Researcher: The target is a hemerythrin HHE cation binding domain protein from Chrysiogenaceae, possibly just one domain of it. Its sequence: MALIQELIHDHKELFCLLDEVRQLGVGNETGRQKLMGAKKALLAHLEKEDRHLYPKLEQASRQDPRLGKIYSSFASEMDEISRFAVAFFEHPWEEKNRLDFARDFGKLYATLRQRISREESILYREFEKLST

The binder is a nanobody, numbered sequentially rather than by an antibody scheme. It starts as: QVQLQESGGGLVQAGGSLRLSCAVSGIAVSDARMYWYRQAPGKQRELVAIITRLGRTSYADSAKGRFTISRDNTKNTVYLQMDNLKPEDTAVYYCNALVDAESYWGQGTQVTVSS

Here is the predicted structure of the unmutated complex.
Amino acid sequence: MALIQELIHDHKELFCLLDEVRQLGVGNETGRQKLMGAKKALLAHLEKEDRHLYPKLEQASRQDPRLGKIYSSFASEMDEISRFAVAFFEHPWEEKNRLDFARDFGKLYATLRQRISREESILYREFEKLST
Amino acid sequence: QVQLQESGGGLVQAGGSLRLSCAVSGIAVSDARMYWYRQAPGKQRELVAIITRLGRTSYADSAKGRFTISRDNTKNTVYLQMDNLKPEDTAVYYCNALVDAESYWGQGTQVTVSS
């Protein structure tokens, strides 16, 4: 389905940007620009899911308790991730706080990687089952 | 342009209640993830409550059972009802919207809870 293919592409684009940010750091303009690109990619991806993925899953979950448990778990985790991500990207990162940046970036990166793996292996497969 | 304007803050005694409002223009609140955050002096900004596009609500542990987020789509406004307020709830409260791949913030409203 075109939506799921787009969402998986979004994941690859996001991690390409995050990998570049990790290599460049935030002590230079190129790294900070890549960080802002990663922010925009993440927010666009979250909005695409909120507009096109979650409404269909929520509707289907009303008549399928198994799907309801899956949907609720992923939605709750998204709330936690969006909370952490917003705080992280809004922070004025500079060279002087590069150690704090590395710690918080590493946490965000690992969290997103684990989330994305579960989305592609579980959530997106459940969504595809709703399409005939 | 998207604009968020918080109101309803003020001074209140411990145990009291306040209702904060976030008036939104430029987008429909039903199209966004809406958040309330707060920031006490010298502390990091922390989440208080979320209401999603679908209307699901979620709360930080510090707010559960005392605070309620809601929205009125016809008035394009998000609310935070705060009950049983404590001095540690003293902070500037911010409304935040995630929509159109952007994050938008209001200017904040001060809440001060006296003992």

What is the site like?

Modeller: It is mostly helical and rich in charge, with acidic E47, D50 and D79, basic K40, R51 and R83, and nonpolar L43 and V86. Every structure and binding outcome here is a computer prediction, not a measurement.

Researcher: Is there any binding penalty from R to H at position 33?

Modeller: Yes, a penalty is predicted. In CDR1, R33 forms salt bridges with the target's D50 and D79, whereas the variant cannot be placed reliably. Histidine is shorter and mostly uncharged, so it probably cannot serve both acids.

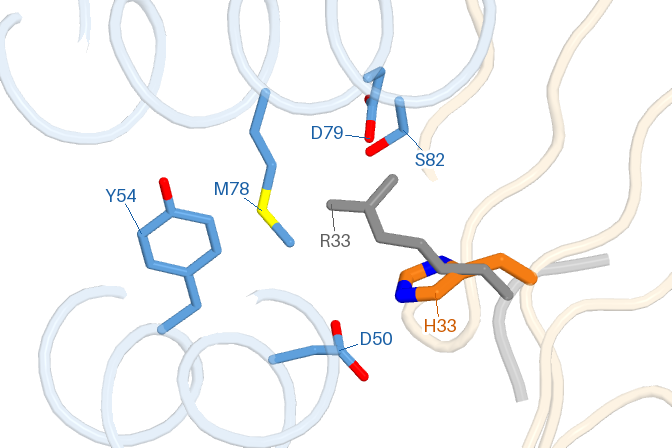
R to H at position 33 near target D50, D79 and S82, with the old side chain gray, the new one orange and target residues blue. Dashes in these pictures mark polar contacts in a single prediction; a bond that most other predictions lack is treated as absent in the text.

Researcher: Suppose V to Y at position 99 and A to G at position 101 go in together. What happens to binding?

Modeller: It is expected to weaken. In CDR3, V99 grazes the target's E47 and R51, while A101 rests on A44 and hydrogen-bonds to E47 through its backbone. The variant's placement is uncertain, and neither mutation can be blamed alone.

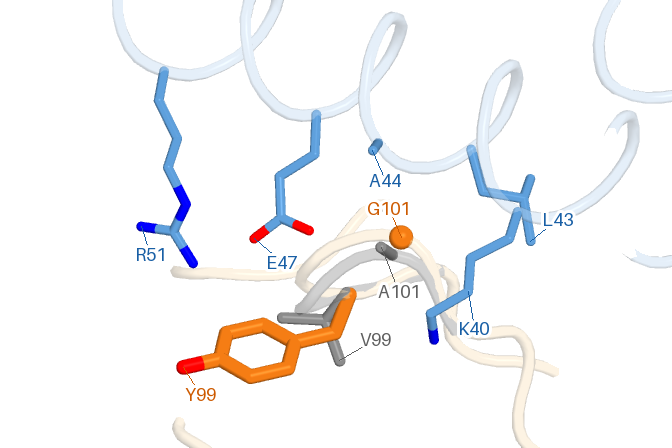
V to Y at position 99 and A to G at position 101, overlaid on the baseline pose near target A44, E47 and R51.

Researcher: Should I to Y at position 50 go into affinity maturation?

Modeller: No, it is predicted to undermine binding. I50, in CDR2, lies against the target's D79. Tyrosine leaves no dependable binding arrangement, perhaps because its ring needs more room.

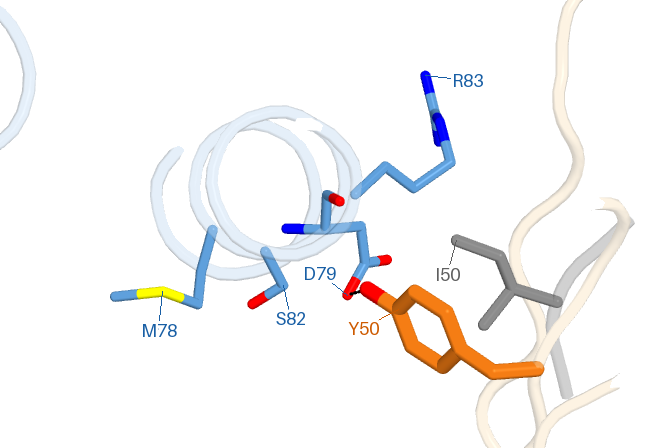
I to Y at position 50 near target D79, S82 and R83.

Researcher: Does A to F at position 101 reduce the hold on the target?

Modeller: Yes, the modelled hold is reduced, and the docking becomes uncertain. Alanine sits close against the target's A44, where a phenyl ring may crowd the helix and disturb the backbone bond to E47.

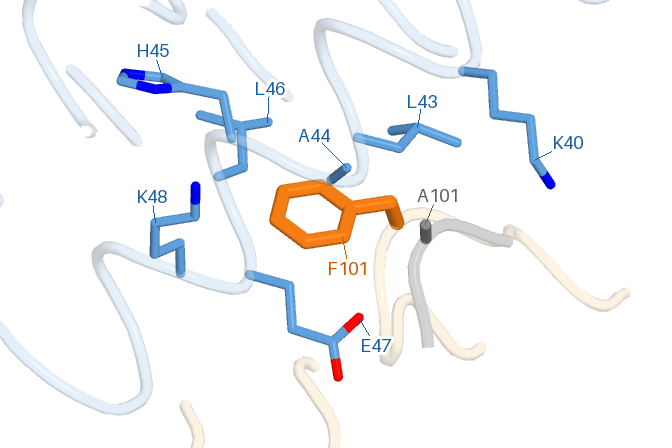
A to F at position 101, overlaid on the baseline pose near target A44 and E47.

Researcher: Is R to I at position 56 beneficial, detrimental or neutral?

Modeller: Detrimental, by prediction. In CDR2, R56 pairs with the target's D79 and hydrogen-bonds to the backbone of A75. Isoleucine's side chain can do neither, which may be why no convincing complex emerges.

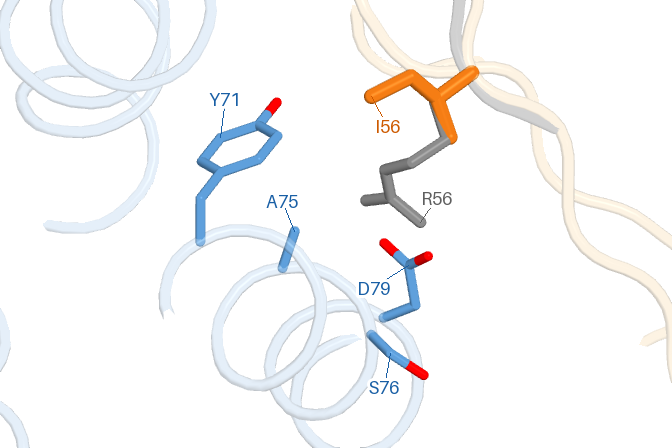
R to I at position 56, overlaid on the baseline pose near target A75 and D79.

Researcher: Is R to N at position 56 favourable?

Modeller: No, it is computed to be unfavourable, again without a reliable placement. Asparagine can hydrogen-bond, but polarity alone apparently cannot replace arginine's reach and charge beside the target's D79.

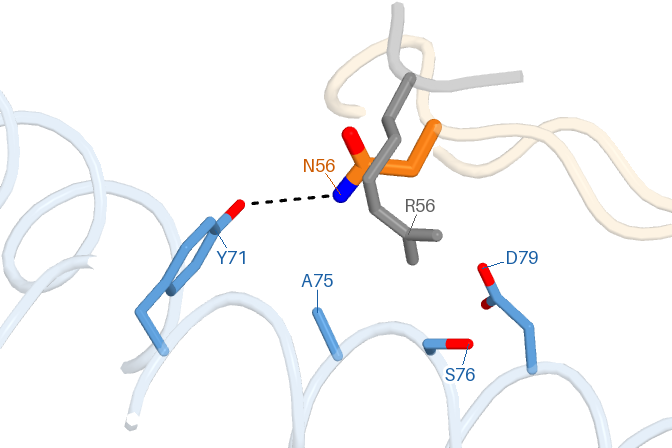
R to N at position 56 near target A75 and D79.

Researcher: Does L to S at position 98 carry a penalty?

Modeller: None; it brings a large predicted bonus and becomes the baseline. In CDR3, L98 presses on the target's L43 and V86, while serine only brushes L43. The binder's R33 gains contact with L46 and a hydrogen bond to S82, but loses its D79 salt bridge. Its Y35 trades an S82 bond for packing on V86, and its I50 leaves D79. The smaller side chain may let the whole face settle differently.

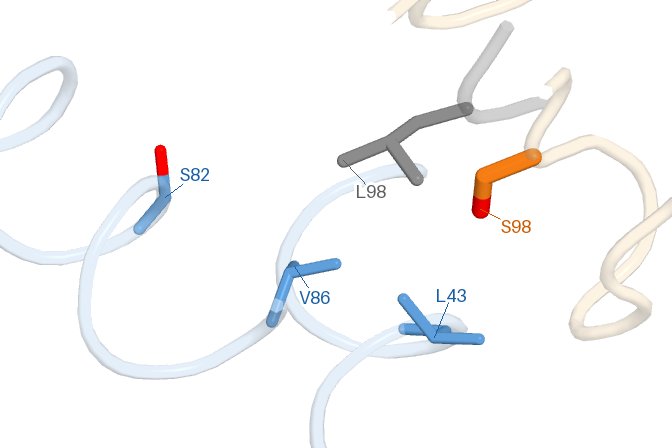
L to S at position 98 near target L43, S82 and V86.

Researcher: What would R to V at position 56 do on this baseline?

Modeller: Predicted binding weakens sharply. R56 still lies against the target's A75 and pairs with D79, and valine leaves the docking unresolved. As with isoleucine and asparagine, the missing long, positive side chain is the likely cause.

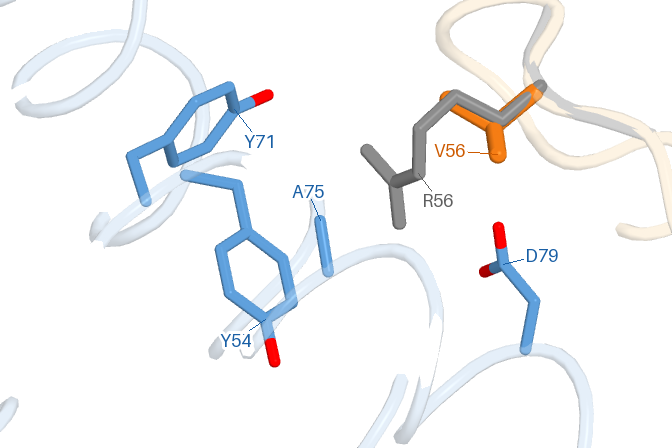
R to V at position 56, overlaid on the baseline pose near target A75 and D79.

Researcher: Should we adopt S to I at position 98 with S to D at position 103?

Modeller: No, the pair is expected to undermine binding badly, and gives no trustworthy arrangement. Isoleucine restores bulk beside the target's L43. Aspartate puts a negative charge where the binder's S103 hydrogen-bonds to the target's acidic E90. Either or both could be responsible.

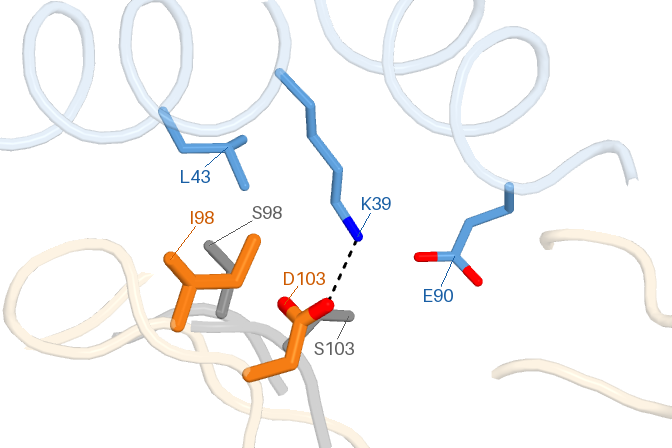
S to I at position 98 and S to D at position 103 near target K39, L43 and E90.

Researcher: Does S to N at position 58 loosen the hold?

Modeller: No, the predicted hold becomes much firmer, and this variant is the new baseline. In CDR2, S58 touches the target's D79 and hydrogen-bonds to E80. Asparagine lies against both and bonds to R83 instead. Its longer, neutral amide seems to suit this patch of mixed charges.

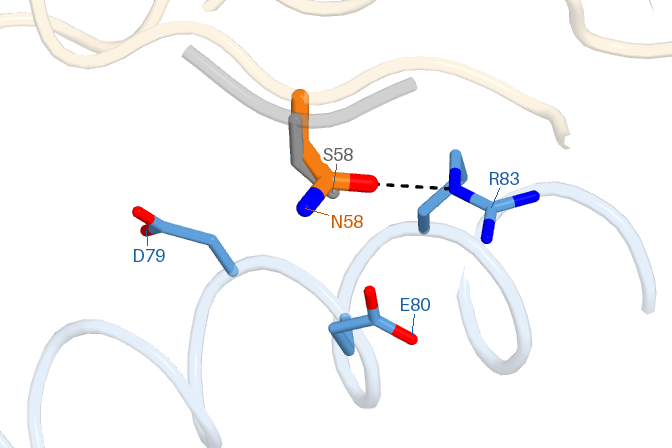
S to N at position 58 near target D79, E80 and R83.

Researcher: Which label fits N to P at position 96?

Modeller: Strongly detrimental, in the prediction. N96, in CDR3, only skims the target's E90, and proline keeps no stable contact. The binder's D31 also loses its backbone bond to the target's R51, suggesting a change in shape that spreads beyond the mutation.

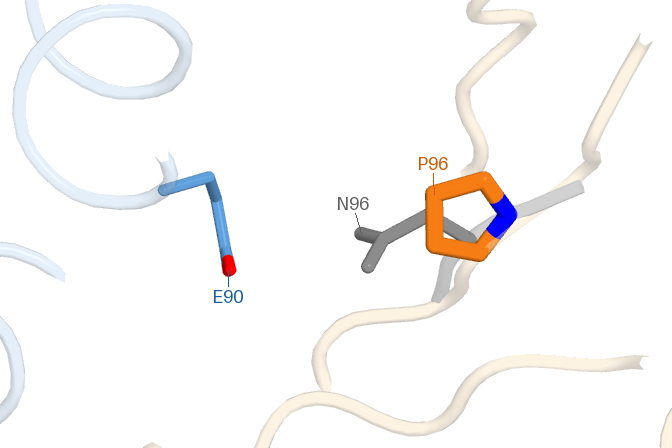
N to P at position 96 near target E90.

Researcher: Is L to P at position 54 a favourable change?

Modeller: No, it is modelled as very unfavourable. In CDR2, L54 nestles against the target's Y54 and P55, while proline touches D50 instead. Losing that nonpolar contact and constraining the loop may both be costly in this setting.

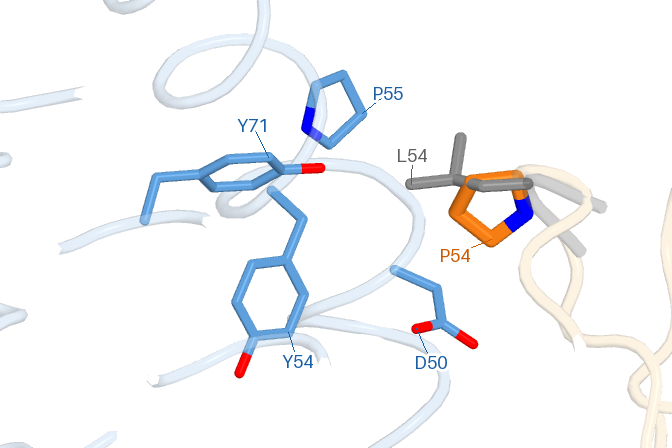
L to P at position 54 near target D50, Y54 and P55.

Researcher: On the present baseline, is there a penalty from V to Y at position 99 with A to G at position 101?

Modeller: Yes, a large predicted one. Tyrosine, like valine, only grazes the target's E47 and R51. Glycine replaces alanine's packing on A44 with faint contacts along that helix. A looser CDR3 is plausible, but the two effects remain inseparable.

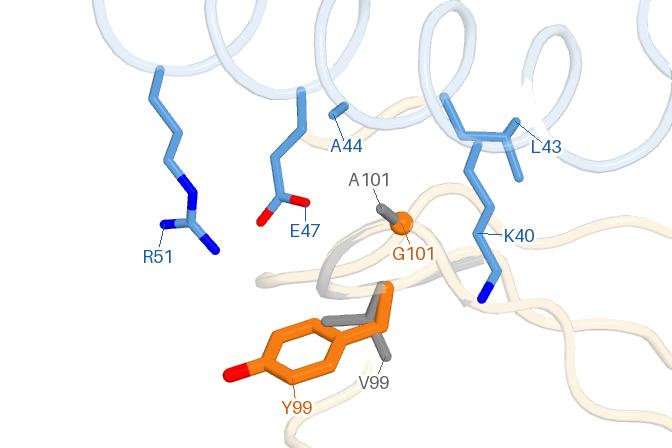
V to Y at position 99 and A to G at position 101 near target K40, A44, E47 and R51.

Researcher: Suppose we introduce N to Y at position 96. What follows?

Modeller: Binding is expected to weaken greatly. Tyrosine reaches the target's V86 and hydrogen-bonds to E90, and the binder's S103 gains a bond to K39. However, framework residues Y37 and L47 lose their packing on the target's E90 and A87, respectively. Those losses may outweigh the gains, though the contacts don't fully explain the drop.

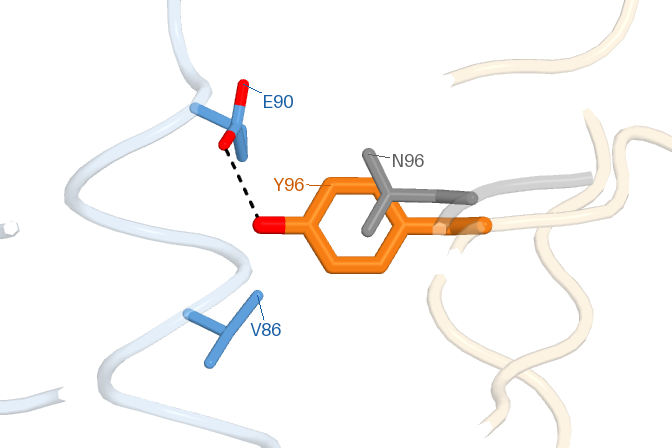
N to Y at position 96 near target V86 and E90.

Researcher: Should R to I at position 53 with L to P at position 54 go into maturation?

Modeller: Yes, the pair is predicted to boost binding and is kept. In CDR2, R53 forms salt bridges with the target's E47 and D50 but sits near positive R51. Isoleucine lies against all three, with a backbone bond to D50. Proline again leaves Y54 and P55 for D50, and the binder's A101 gains contact with K40.

Since proline alone does badly on this baseline, isoleucine makes the difference in its presence, perhaps by removing repulsion from R51. Isoleucine alone is untested.

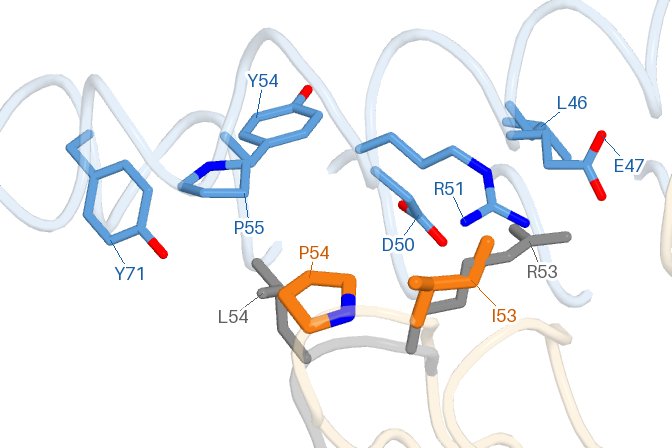
R to I at position 53 and L to P at position 54 near target E47, D50, R51 and Y54.

Researcher: Which design is best overall?

Modeller: That one, with S98, N58, I53 and P54. Its interface is confidently modelled, and its predicted binding far exceeds the starting design's. Its sequence: QVQLQESGGGLVQAGGSLRLSCAVSGIAVSDARMYWYRQAPGKQRELVAIITIPGRTNYADSAKGRFTISRDNTKNTVYLQMDNLKPEDTAVYYCNASVDAESYWGQGTQVTVSS

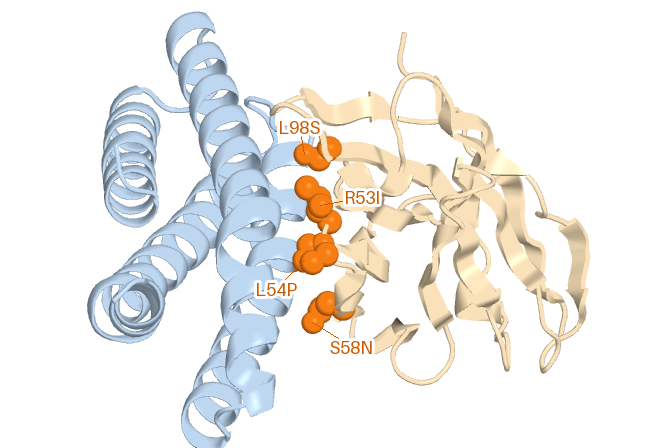
The final complex, with the target pale blue, the binder pale orange and the side chains that differ from the start as orange spheres.

Researcher: What does this target want from a binder?

Modeller: The predictions favour arginines at binder positions 33 and 56, facing the target's D50 and D79, and a neutral amide at 58 for R83. They favour small side chains at 98 and 101, and isoleucine at 53 paired with proline at 54. In the final model, the binder's D31 and E102 pair with the target's R51 and K40, while framework Y37, L47 and W105 cover the helix from R83 to E90.

They argue against shortening those two arginines, aromatic rings at 50 or 101, proline or tyrosine at 96, and proline at 54 on its own. The pairs Y99 with G101 and I98 with D103 are also disfavoured.